# Reviewing nanobody variants against a DUF4258 protein

The starting design is a nanobody (VHH) with no reliable predicted placement on its target, a DUF4258 domain-containing protein from Alcaligenaceae. All structures are computed, and each effect comes from comparing modelled interfaces rather than from measurement.

Target sequence: MSDATMLRIIRQLAQDSCNVFVTSHAKKRMKQRRITLMQVLSCLRRGAIAERAHQDINGDWKCTMLYRWAGDEVSVAAALHRDNDGEWIAVVTVF

Starting design: DVQLVESGGGLVQPGGSLRLSCAASGFTFSIYEMGWFRQAPGKEREFIGAIMVKDGIILYAVSEWGRFTISRDNSKNTLYLQMNSLRPEDTAVYYCAAKRDTGPLFPAYYEYWGQGTLVTVSS

The two are predicted to dock like this:
Amino acid sequence: MSDATMLRIIRQLAQDSCNVFVTSHAKKRMKQRRITLMQVLSCLRRGAIAERAHQDINGDWKCTMLYRWAGDEVSVAAALHRDNDGEWIAVVTVF
Amino acid sequence: DVQLVESGGGLVQPGGSLRLSCAASGFTFSIYEMGWFRQAPGKEREFIGAIMVKDGIILYAVSEWGRFTISRDNSKNTLYLQMNSLRPEDTAVYYCAAKRDTGPLFPAYYEYWGQGTLVTVSS
């Protein structure tokens, strides 16, 4: 999957927060780094790919997105889960 | 036969805490993805979070933020939902649910459901 294709899919899915899920690890990281949910959603909706899309050992497509606004910077490691019945985003970690 | 039984609901004041339990029987716990949902009066059933079968990672819905924790005790075949800093808008019937395999986290894809436990948050 190309970076452009993955970015388009992530942006489409992130328009509806029902398609976005956060791992327990990412939730802990957000508390540690004082990263808000709105910053994460903004990164998914308006950010750019900072680490190229790749397929992991389990077959999941992953990338890292970066969003800068008003002096703030958020990076989101996202996994795209796709099966026959639907697609959704897992926020794996933040930094 | 697969059975899921929720318990631990009740009346609690705003700011309070509750721990819900879901006792599971009739299946091998390790092959089912288990999750918590809730339904407030007049609203659709809302996903809270789930434990994934494949790697045991816990996923939380974005709409639920920061106050709820899911855990599982495999020796007791029990799923837990710890709810802290409760608010009146958390008033709902809370459901435990199970399905095989990974897939969408929407209610329509869960095969087994408990009967629910009522949580009322009111002063």
């Amino acid at each position: 999957m190309s970076d452009a294709t993955m970015l388009r899919i992530i942006r489409q899915l992130a328009q509806d927060s029902c398609n976005v899920f956060v791992t327990s690890h990412a939730k802990k990281r957000m508390k540690q780094r004082r990263i808000t949910l709105m910053q994460v959603l903004s990164c998914l909706r308006r950010g750019a790919i900072a680490e190229r899309a790749h397929q992991d050992i389990n077959g999941d497509w992953k990338c890292t997105m970066l969003y800068r606004w008003a002096g703030d910077e958020v990076s989101v490691a996202a996994a795209l889960h796709r099966d026959n019945d639907g697609e959704w985003i897992a926020v794996v970690t933040v930094f | 036969d697969v059975q899921l039984v929720e318990s631990g609901g009740g009346l609690v004041q705003p700011g309070g805490s509750l721990r819900l339990s879901c006792a599971a029987s009739g299946f091998t716990f390790s092959i089912y993805e288990m999750g918590w949902f809730r339904q407030a009066p007049g609203k659709e059933r809302e996903f809270i979070g789930a434990i994934m079968v494949k790697d045991g990672i816990i996923l939380y819905a974005v709409s639920e933020w920061g106050r709820f924790t899911i855990s599982r005790d495999n020796s007791k075949n029990t799923l837990y939902l710890q709810m802290n800093s409760l608010r009146p808008e958390d008033t709902a019937v809370y459901y435990c649910a199970a399905k095989r395999d990974t897939g969408p986290l929407f209610p329509a894809y869960y095969e087994y459901w408990g009967q629910g436990t009522l949580v009322t948050v009111s002063s």

Numbering runs sequentially along each chain and follows no antibody scheme.

## 1. L to E at position 59

Changing L to E at position 59, in CDR2, is predicted to diminish binding. A hydrophobic side chain becomes acidic, but neither version is placed reliably enough for contacts to explain the loss.

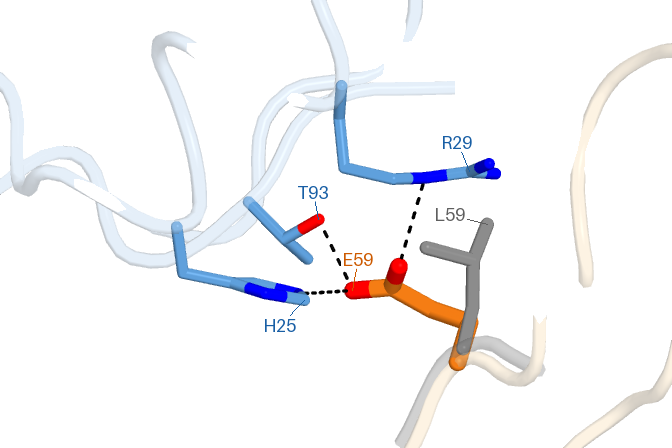
L (gray) to E (orange) at position 59, with target H25, R29 and T93 in blue and the old binder overlaid on the new pose. The close-ups each come from a single predicted structure, whose polar contacts are dashed; the description keeps to bonds found in a majority of the models.

## 2. L to D at position 59

L to D at position 59 is also disfavored by the calculation. The shorter acid leaves the placement just as uncertain, and the start remains the running best.

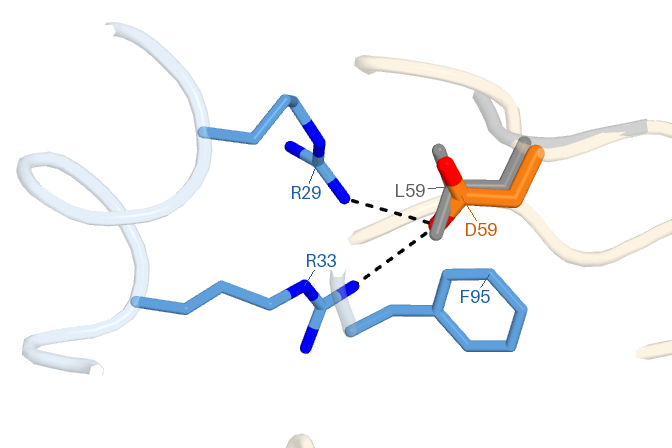
L to D at position 59, with target R29, R33 and F95.

## 3. I to N at position 58

With I to N at position 58, also in CDR2, predicted affinity decreases. The side chain turns polar, but there is still no dependable interface to interpret.

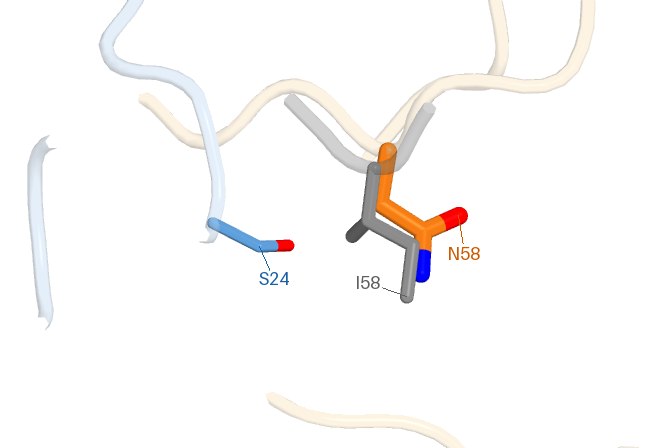
I to N at position 58, with target S24.

## 4. P to H at position 104

P to H at position 104, in CDR3, is predicted to boost binding greatly. The nanobody now takes a defined position, with its H104 against target H81. The new contact may help, as may releasing the loop from proline's backbone constraint. This candidate becomes the running best.

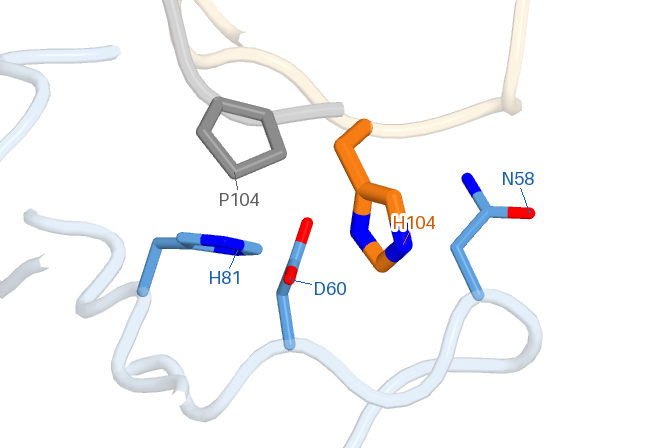
P to H at position 104, with target N58, D60 and H81.

## 5. F to D at position 106

The calculation disfavors F to D at position 106, in CDR3. The phenylalanine rests against target W88, whereas aspartate finds no lasting partner. A small, charged group is probably a poor substitute for an aromatic ring beside tryptophan.

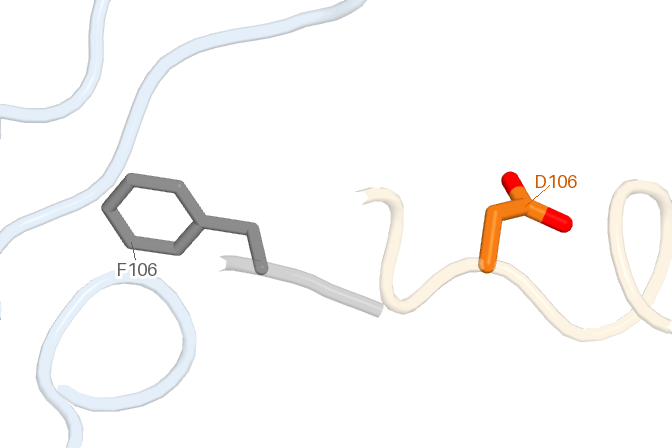
F to D at position 106, with no target residue close enough to draw.

## 6. I to N at position 58, alongside H104

On the current running best, I to N at position 58 sharply decreases predicted affinity. The backbone hydrogen bond with target S24 survives and another forms, but packing against S24 disappears. Binder I57 also loses target T23, and binder F68 loses its backbone bond to target K27.

Meanwhile, binder H104 gains contacts with target N58 and D60, and binder P107 meets target W88. This suggests a shifted interface in which the CDR3 gains fail to offset the losses.

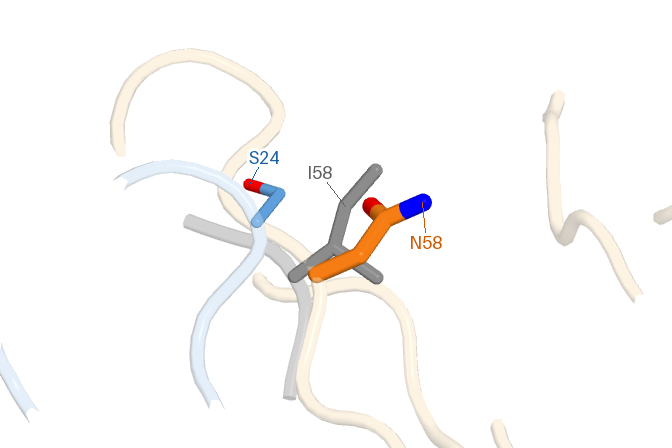
I to N at position 58, beside target S24.

## 7. I to L at position 58

I to L at position 58 is strongly disfavored by the calculation. Isoleucine lies against target S24 and bonds to it backbone to backbone, but with leucine the placement becomes uncertain. Since the two are isomers, shape appears to matter beyond hydrophobicity.

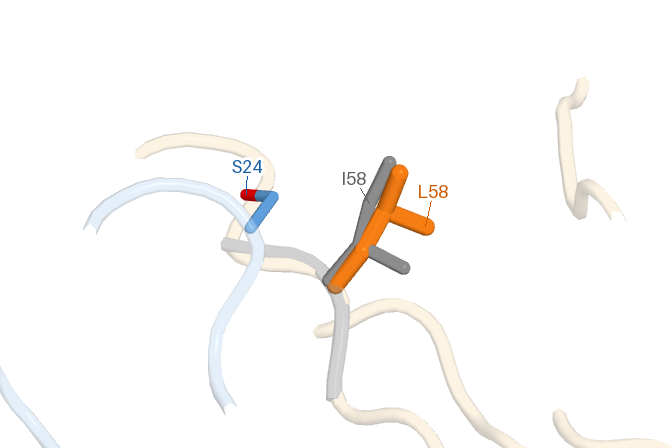
I to L at position 58, with target S24.

## 8. L to Y at position 59 and G to T at position 103

Together, L to Y at position 59 and G to T at position 103 are predicted to diminish binding. Tyrosine keeps leucine's contacts with target F21 and T23 and also reaches A90, while CDR3 position 103 has no stable contact in either form. The added contact brings no net benefit, and neither change can be blamed alone.

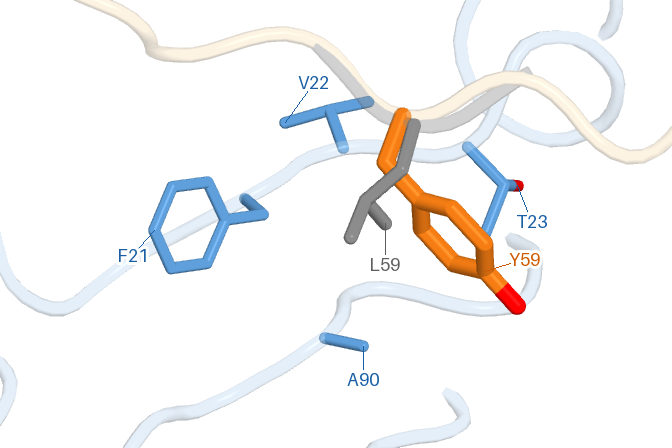
L to Y at position 59, with target F21, V22, T23 and A90.

## 9. L to K at position 105

Predicted affinity decreases with L to K at position 105, in CDR3. Leucine has no consistent partner, and lysine only grazes target D85 and W88. It may bring a charge near the interface without a firm salt bridge to compensate.

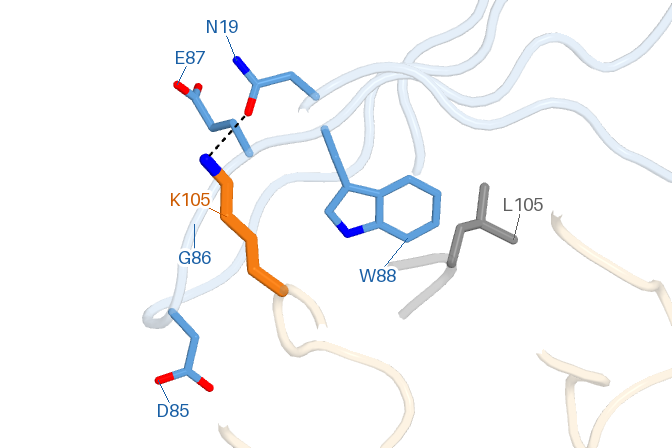
L to K at position 105, with target N19, D85, G86, E87 and W88.

## 10. L to V at position 59

L to V at position 59 is disfavored by the calculation. Valine retains target T23 but loses target F21, probably because the shorter side chain cannot span these two strand residues.

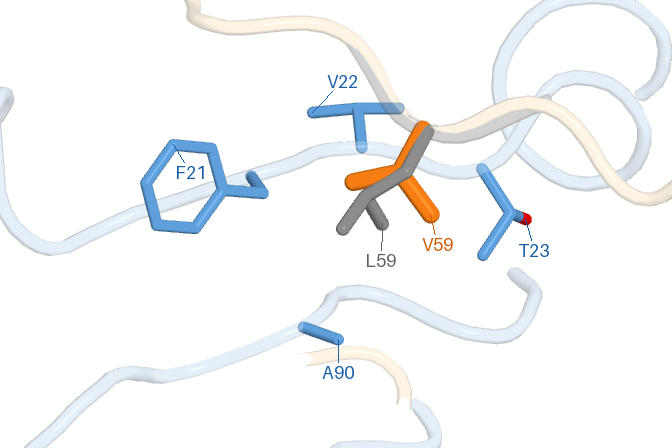
L to V at position 59, with target F21, V22, T23 and A90.

## 11. H to K at position 104

H to K at position 104 leaves predicted affinity essentially unchanged. Packing against target H81 gives way to a salt bridge with target D83. That such different side chains perform alike suggests that removing proline supplies much of the earlier gain. The running best keeps H104.

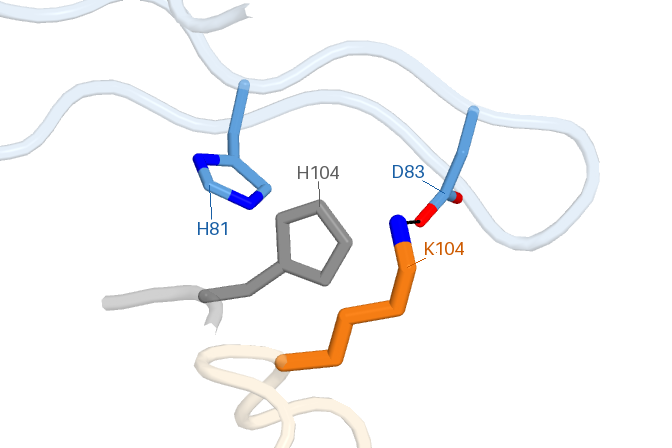
H to K at position 104, with target H81 and D83.

## 12. G to D at position 103 and P to H at position 107

Combining G to D at position 103 with P to H at position 107 decreases predicted affinity. Neither position holds a lasting target contact before or after, so contacts do not explain the result. Replacing glycine and proline could alter the shape of CDR3.

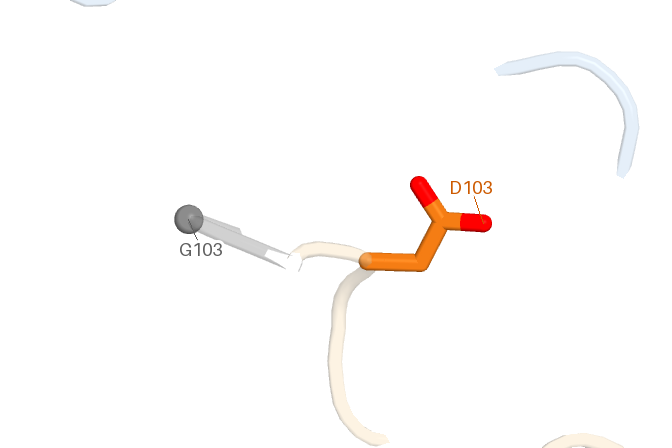
G to D at position 103, with no target residue near enough to show.

## 13. L to V at position 105

L to V at position 105 is favored by the calculation. Where leucine makes no persistent contact, valine nestles against target F21 and W88. Its compact, nonpolar side chain seems to fit these aromatic strand residues better. V105 joins H104 in the running best.

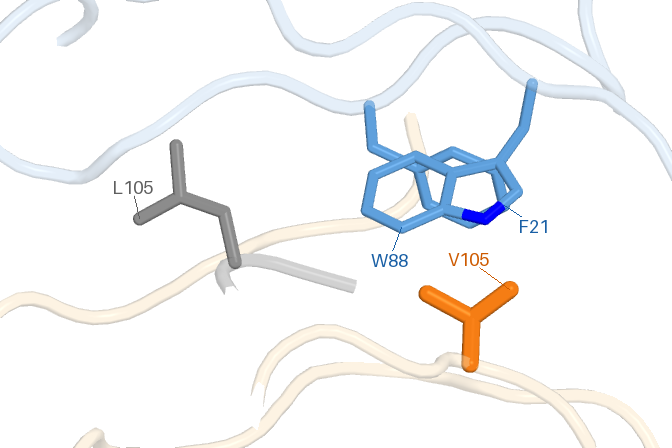
L to V at position 105, with target F21 and W88.

## 14. K to G at position 99 and D to R at position 101

K to G at position 99 and D to R at position 101 are jointly predicted to boost binding. Neither CDR3 position engages the target steadily, before or after. An indirect effect on loop shape or charge is possible, and the credit cannot be divided. Both changes are carried forward.

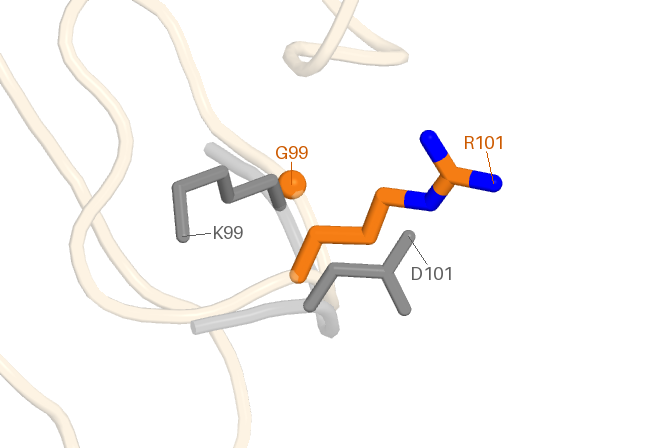
K to G at position 99 and D to R at position 101, with no target residue close enough to draw.

## 15. I to R at position 58

The calculation disfavors I to R at position 58. Arginine preserves the backbone hydrogen bonds to target S24 and adds packing against it, but binder Y60 loses its own contact with S24. The long side chain may disturb the neighboring framework's fit.

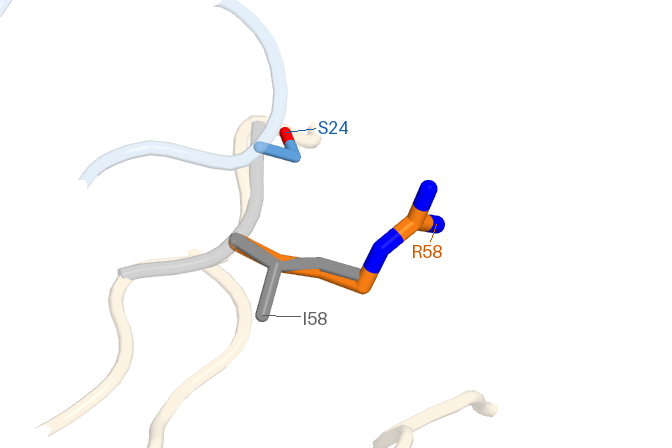
I to R at position 58, with target S24.

## 16. I to A at position 58 and V to G at position 105

With I to A at position 58 and V to G at position 105, predicted affinity decreases steeply. Alanine keeps the backbone bonds to target S24. Glycine loses target W88 and only brushes F21, while binder F106 loses target D85. Reduced CDR3 packing is a plausible cause, although the alanine may contribute too.

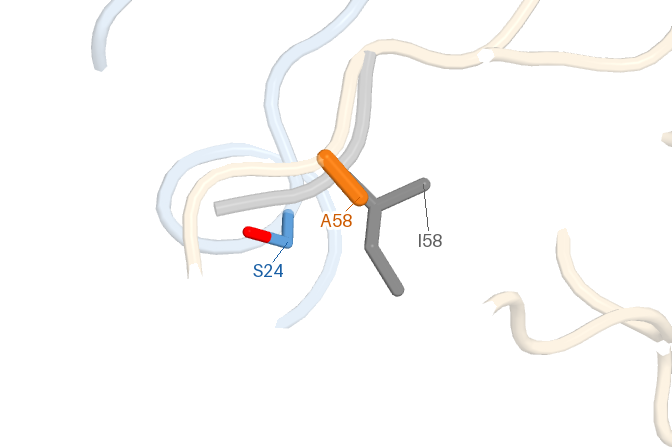
I to A at position 58, with target S24.

## The final design and what the target wants

The overall best is candidate 14, which carries G99, R101, H104 and V105. It has a confidently modelled interface and is predicted to bind far better than the start.

Final design: DVQLVESGGGLVQPGGSLRLSCAASGFTFSIYEMGWFRQAPGKEREFIGAIMVKDGIILYAVSEWGRFTISRDNSKNTLYLQMNSLRPEDTAVYYCAAGRRTGHVFPAYYEYWGQGTLVTVSS

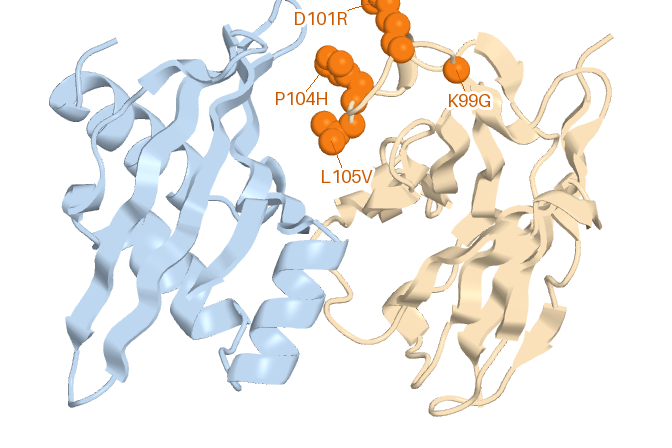
The final complex, with the target pale blue, the binder pale orange and side chains that differ from the start as orange spheres.

The predictions favor a binder that lies along the target strand around F21, with the backbones of binder I58 and Y60 bonded to target S24 and V22, respectively. Binder F47, L59 and A61 gather around target F21, and binder I57 and L59 meet target T23. Framework V62 and W65 cover a largely helical patch that includes target L37, and the backbone of binder F68 bonds to target K27. These framework positions are never varied, so their preferences remain untested.

In CDR3, the calculation favors a compact hydrophobic residue at 105 against target F21 and W88, and phenylalanine over aspartate at 106, beside W88. Position 104 accepts histidine or lysine, either able to reach target D83, while binder Y109 hydrogen bonds to target D85. G99 and R101 are supported only as a pair.

In CDR2, the predictions favor isoleucine at 58, where even leucine fares poorly, and leucine at 59, long enough to span target F21 and T23. They argue against proline at 104, lysine at 105, and acidic or shortened side chains at 59.